Researcher: The target is a stress-response A/B barrel domain-containing protein from Acidobacteriota: MAVIMRLVQQFEHSKREEFIALEKQFAALEHRGILPRGERLIPISSRDPGNTLIWQASFKDLCAAQAALKLFETNPEHTELAHKQKHFFKDAWIEFYEVLEC

The starting nanobody is: EVQLVESGGGLVQPGGSLTLSCAASGFTFSSAVMAWYRQAPGKKRELVAGIAGNGTTFYMDSVKGRFTISRDNAKNSVYLQMNSLRAEDTAVYYCARLISWGSSDGGWGHWGQGTLVTVSS

In silico complex, binder last:
């Protein structure tokens, strides 16, 4: 059953440029096939405040999403970038959605 | 504002059982993916188990079949039933919103003080 995993990230307002610059470096790892490829979303109308950036990707099932999270934890290039980015967060969490087939 | 209070740890013999509890506040509990993490001395914090808002559970391989995560949304509480405990389960256990599968991102999450589980003869 396909799932969407969302990394919901709220950054410090004054650090928007730095946060996005790091997100581009994460995207470069995705383009190299090192990390799962996802979409990056910024709110234009939502309950989320404007200082939110969502990374989301579709996975075959929850097990595949779990494997991706394990890769984020263990991949040294990801870990290096995550260490830099953590200084810009106000909050962050993960959401899972099941795709409803209609 | 986010507060997480773990309890229920203690000293137990191999093969024994414990139930851990976590009281949470400062966020919308019922929609959060909640998780238990653990950290053994000298090791990185690692994900043990998680439970999504719809009740779907997931476990690391080493605890699957022995541990059961559950939640009570009315009490803003998460539980971990640990059975067939082994010496390698000795660690400080933390509950949290799921933020990663491990401790490499430890600056992102909100953490309580944890509760110590010691499995020893």
């Amino acid at each position: 059953m396909a799932v969407i995993m969302r990394l919901v990230q709220q950054f410090e307002h004054s650090k928007r440029e730095e946060f996005i610059a790091l997100e581009k470096q994460f995207a470069a790892l995705e383009h190299r096939g090192i990390l799962p490829r996802g979409e990056r979303l910024i709110p234009i109308s939502s309950r989320d405040p404007g200082n939110t950036l969502i990374w989301q990707a579709s996975f075959k099932d929850l097990c595949a999403a779990q494997a991706a999270l394990k890769l984020f934890e263990t991949n040294p290039e990801h870990t290096e970038l995550a260490h830099k980015q953590k200084h810009f967060f106000k909050d962050a969490w993960i959401e899972f959605y099941e795709v409803l087939e209609c | 504002e986010v507060q997480l209070v773990e309890s229920g740890g203690g000293l137990v013999q191999p093969g024994g059982s414990l139930t851990l509890s976590c009281a949470a506040s400062g966020f919308t509990f019922s929609s959060a993916v909640m998780a238990w993490y653990r950290q053994a001395p000298g090791k990185k914090r690692e994900l043990v188990a998680g439970i999504a808002g719809n009740g779907t559970t997931f476990y690391m391989d080493s605890v699957k079949g022995r541990f059961t995560i559950s939640r009570d949304n009315a009490k803003n509480s998460v539980y971990l039933q640990m059975n067939s405990l082994r010496a390698e389960d000795t660690a400080v256990y933390y509950c949290a919103r799921l933020i990663s599968w491990g401790s490499s991102d430890g600056g992102w999450g909100h953490w309580g003080q944890g509760t110590l589980v010691t499995v020893s003869s």

Modeller: Every structure and binding outcome here is predicted rather than measured.

Researcher: Evaluate R to L at binder position 97, numbering sequentially along the chain.

Modeller: Predicted affinity falls sharply. R97, in CDR3, forms a salt bridge with target D91, and the variant has no reliable pose. Leucine is uncharged, so losing that pairing is the likely cause. The starting design remains our reference, the best so far, on which each step builds.

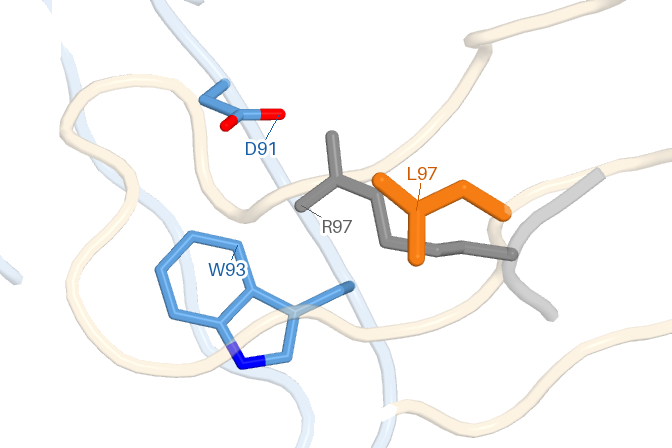
R to L at position 97, overlaid on the reference pose, with the old side chain gray, the new one orange and target D91 and W93 blue. Only one of the repeated predictions is pictured each time, with dashes for its possible hydrogen bonds; the description keeps to bonds found in a majority of the models.

Researcher: Should I expect I to L at position 99 to leave binding intact, or change it?

Modeller: Change it for the worse, by prediction. I99 in CDR3 only grazes target strand residues A92, W93 and I94, yet with leucine the binder's placement is uncertain. Such light contacts don't explain the loss.

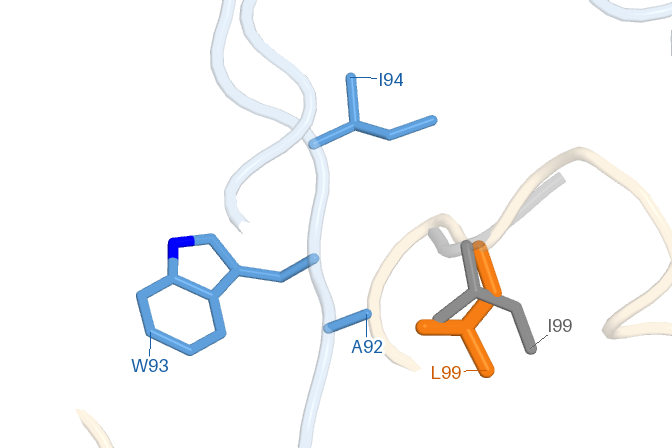
I to L at position 99, beside target A92, W93 and I94.

Researcher: Does F to V at position 58 make a weaker binder?

Modeller: Yes, a far weaker one is predicted. F58 in CDR2 rests against target L62, Q66 and F96. Valine is probably too short to span that helix and strand surface, and no dependable complex emerges.

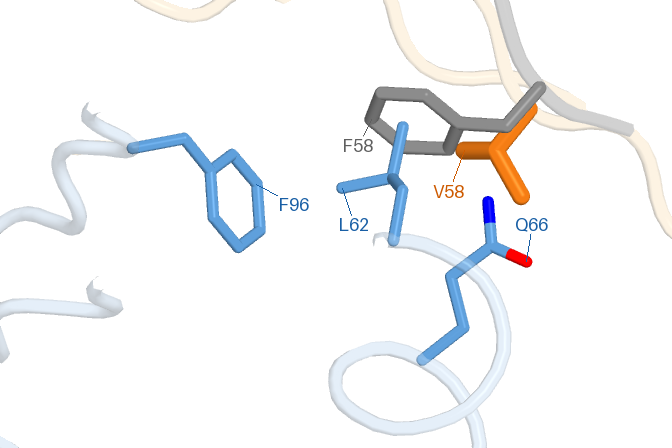
F to V at position 58, overlaid on the reference pose near target L62, Q66 and F96.

Researcher: Up, down or flat: binding after R to N at position 97 and G to K at position 102?

Modeller: Down, in the prediction, with no settled pose. Asparagine cannot keep the salt bridge to target D91, and lysine may constrain CDR3 where the G102 backbone hydrogen-bonds to target E73. Either mutation could be responsible.

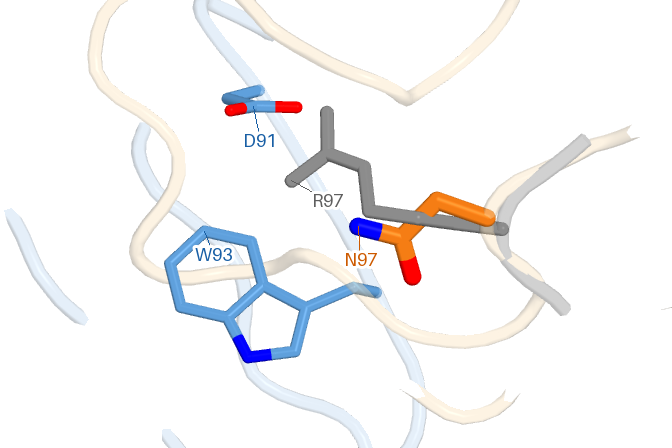
R to N at position 97, overlaid on the reference pose near target D91 and W93.

Researcher: Does R to H at position 97, with G to W at position 107, reduce the binder's hold?

Modeller: Yes, the modelled hold is greatly reduced, and the pose is uncertain. Mostly neutral histidine is a poor partner for target D91, while tryptophan adds bulk where G107 in CDR3 just brushes target K86. Their effects can't be separated here.

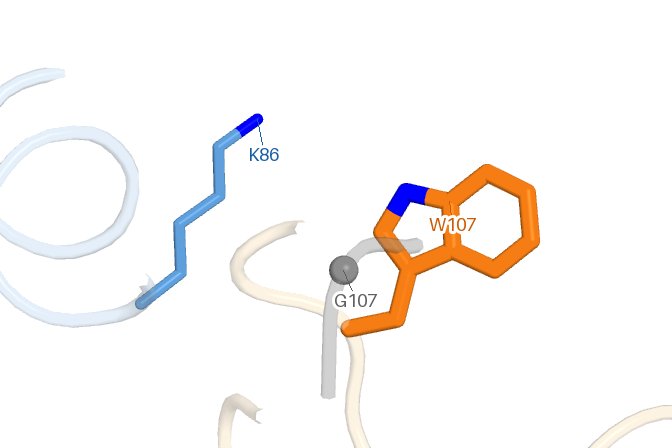
G to W at position 107, overlaid on the reference pose near target K86.

Researcher: Evaluate the effect of V to E at position 33.

Modeller: Computed affinity decreases. V33 in CDR1 lies against target F96. The variant has no trustworthy placement, plausibly because a charged carboxylate suits that nonpolar ring poorly.

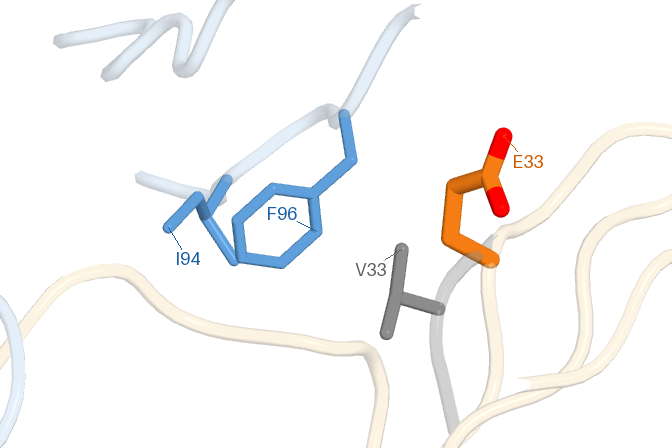
V to E at position 33, beside target I94 and F96.

Researcher: Should L to Y at position 98, with W to Y at position 108, change binding?

Modeller: Yes, the expected change is for the worse. In CDR3, L98 makes a backbone-to-backbone hydrogen bond with target I94 and contacts both I94 and F96, while W108 covers target K86, F89 and A92. Either tyrosine might spoil the fit, but the complex is too uncertain to say.

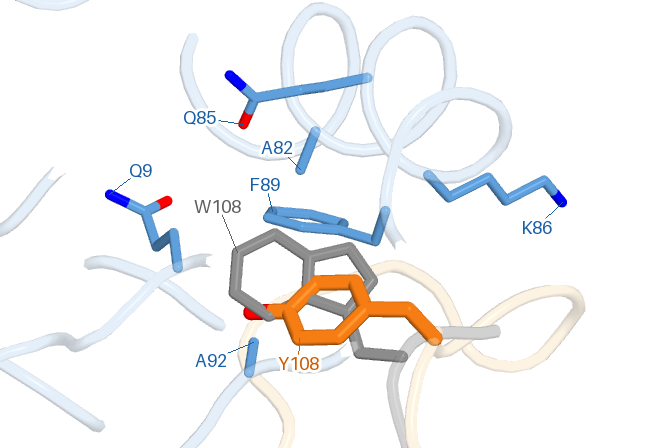
W to Y at position 108, near target K86, F89 and A92.

Researcher: Is the binder weaker with S to L at position 100?

Modeller: Not weaker, just about equivalent in the prediction. S100 in CDR3 skims target I94, whereas leucine nestles against L7, F72 and I94. Binder W101 gains target A82 but leaves Q66 and L69, and binder L98 loses its backbone bond to I94. Gains and losses seem to cancel, so the reference stands.

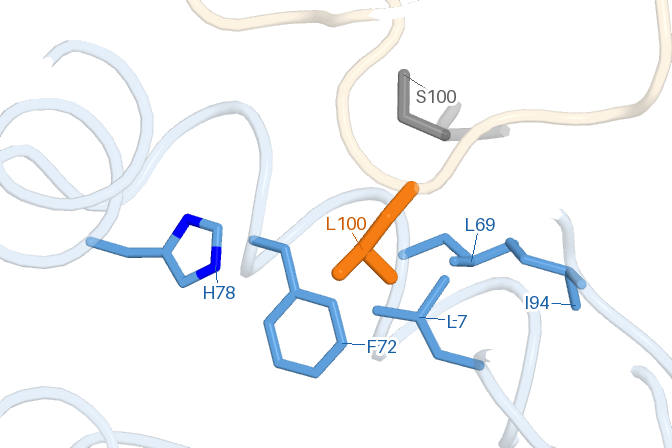
S to L at position 100, among target L7, F72 and I94.

Researcher: Up, down or flat after F to N at position 58 and I to L at position 99?

Modeller: Predicted binding is far down, without a credible pose. Small, polar asparagine replaces the ring against target L62, Q66 and F96, and leucine at 99 is already unfavorable alone. Both may contribute.

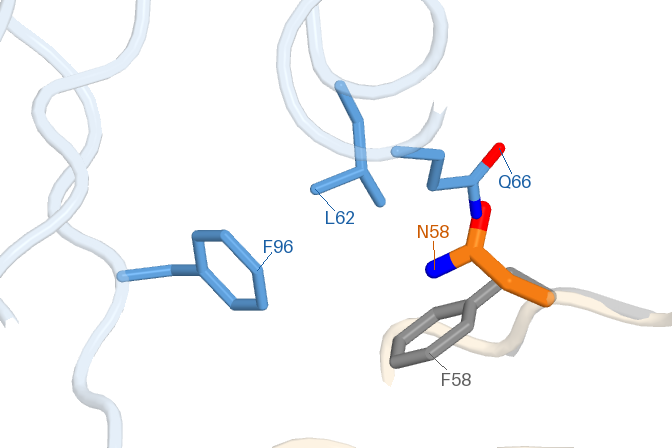
F to N at position 58, overlaid on the reference pose near target L62, Q66 and F96.

Researcher: Does W to Q at position 101 loosen the hold?

Modeller: No, the predicted hold becomes much firmer. W101 in CDR3 lies on target Q66, L69 and K70. Glutamine sits elsewhere, against target H78 and A82, hydrogen-bonding to H78 and the F72 backbone. Binder S100 also gains contact with target L7. A slimmer, polar side chain apparently lets the loop settle where it has bonding partners. This becomes the reference.

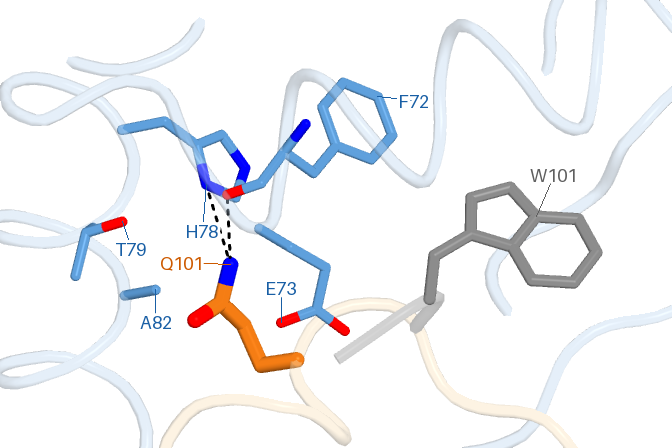
W to Q at position 101, with the old binder overlaid on the new pose near target F72, H78 and A82.

Researcher: Evaluate D to S at position 105 together with G to T at position 107.

Modeller: Modelled affinity drops steeply, and no clear pose remains. Serine gives up the salt bridge from D105 in CDR3 to target K86, and threonine may crowd the same lysine, which G107 only grazes. Neither mutation is isolated.

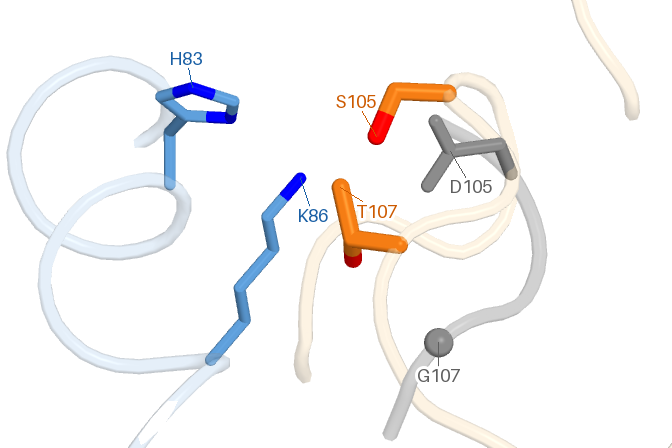
D to S at position 105 and G to T at position 107, near target H83 and K86.

Researcher: Should I expect W to F at position 108 to leave binding intact?

Modeller: No, it is predicted to worsen. The smaller ring keeps target F89 and A92 and trades K86 for K90 and D91. Binder T56 gains target L62, but binder G102 and S103 lose their backbone bonds to target E73, and Q101 no longer lies against target H78. The cost may therefore come from elsewhere in the loop.

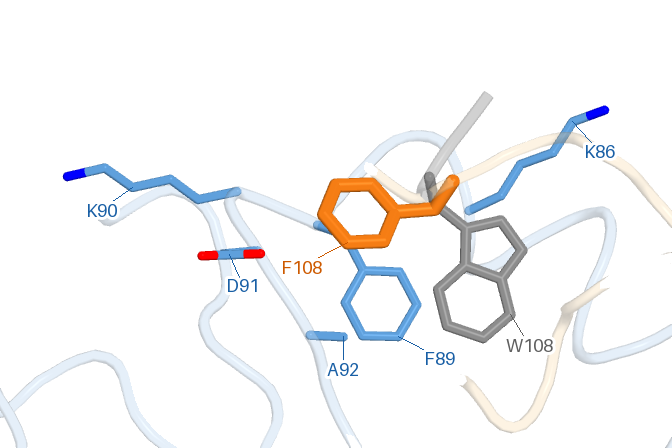
W to F at position 108, beside target K86, F89, K90, D91 and A92.

Researcher: Do A to L at position 52 and Q to R at position 101 make a weaker binder?

Modeller: Not weaker; stronger, in the prediction. A52 in CDR2 has no consistent contact, while leucine reaches hydrophobic target L62 and F96. R101 exchanges glutamine's hydrogen bonds for one to target Q9 and a salt bridge with E23, lying against F26, H78 and A82, though near the like charge of R40.

Binder framework residues Y37 and L47 now meet target E73, while binder G102 loses its bond there, and L98 loses its bond to target I94 and contact with F96. Neither mutation can take sole credit, and both enter the reference.

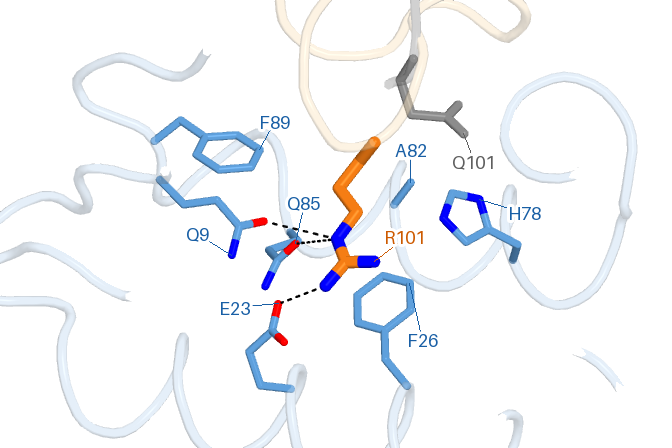
Q to R at position 101, among target Q9, E23, F26, H78 and A82.

Researcher: Up, down or flat for W to F at position 108 on this reference?

Modeller: Essentially flat, as computed. Both rings contact target K86, F89, D91 and A92, which suggests the cost of a smaller ring depends on the surrounding interface. The reference keeps W108.

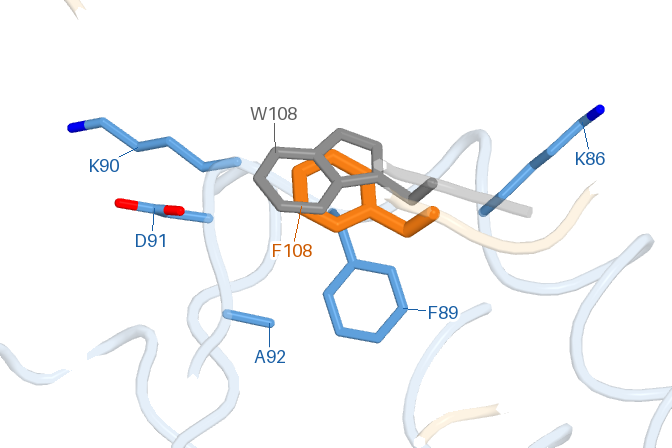
W to F at position 108, near target K86, F89, D91 and A92.

Researcher: Does R to L at position 101 reduce the hold?

Modeller: Yes, the expected hold is reduced. Leucine touches target L7, Q9 and F89 but cannot make arginine's bonds to Q9 and E23. Binder Y37 also loses target E73, and binder S100 its hydrogen bond to Q9. This site seems to reward polar bonding over hydrophobic contact alone.

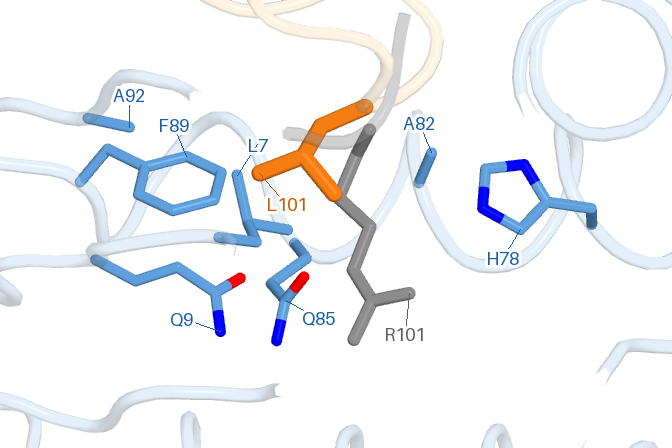
R to L at position 101, among target L7, Q9 and F89.

Researcher: Evaluate the effect of S to G at position 100.

Modeller: Predicted affinity increases, making this the reference. Serine contacts target L7 and hydrogen-bonds to Q9, whereas glycine only brushes L7, L69, F72 and I94. Binder V33 gains target I94, but the contacts alone don't explain the improvement. Glycine's backbone freedom may ease the loop's fit.

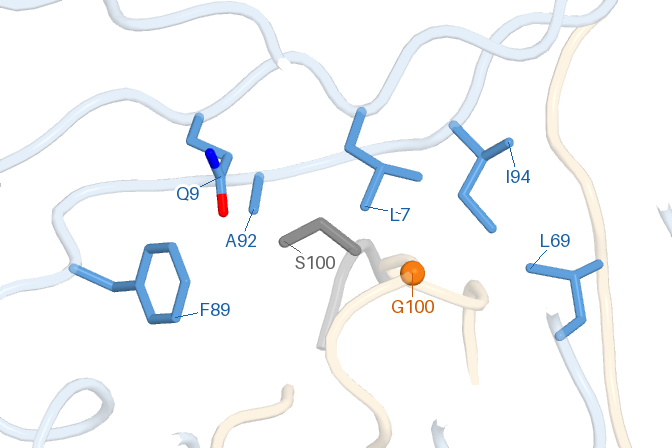
S to G at position 100, near target L7, Q9, L69 and I94.

Researcher: Which design ranks best overall?

Modeller: The one carrying L52, G100 and R101, predicted to bind far better than the start: EVQLVESGGGLVQPGGSLTLSCAASGFTFSSAVMAWYRQAPGKKRELVAGILGNGTTFYMDSVKGRFTISRDNAKNSVYLQMNSLRAEDTAVYYCARLIGRGSSDGGWGHWGQGTLVTVSS

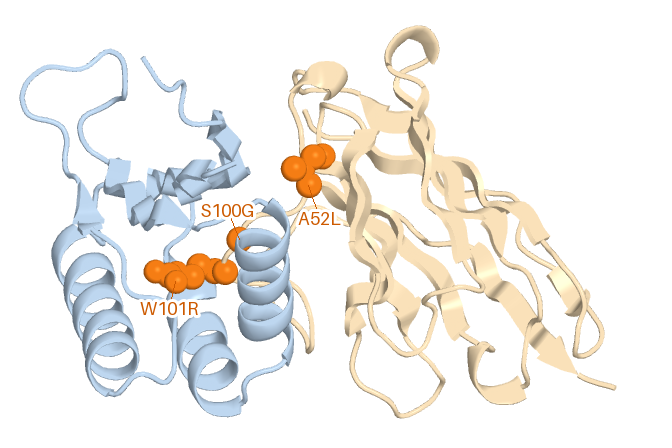
The whole final complex, with the target pale blue, the binder pale orange and side chains that differ from the start as orange spheres.

Researcher: What does this target want from a binder?

Modeller: The predictions favor arginine at binder position 97, facing target D91, and a long polar side chain at 101, where arginine reaches target Q9 and E23. Around these they favor nonpolar contact: V33 on target I94 and F96, an aromatic ring at 58 along the helix bearing Q66, and possibly leucine at 52 and 98, neither changed alone. Position 99 prefers isoleucine to leucine, glycine suits 100 beside R101, and tryptophan is the steadier choice at 108, against target F89.

They disfavor removing the charge at 97, shrinking 58, an acid at 33, and tryptophan or leucine at 101. Replacing G102, D105 or G107 also looks risky, though that evidence comes only from paired mutations.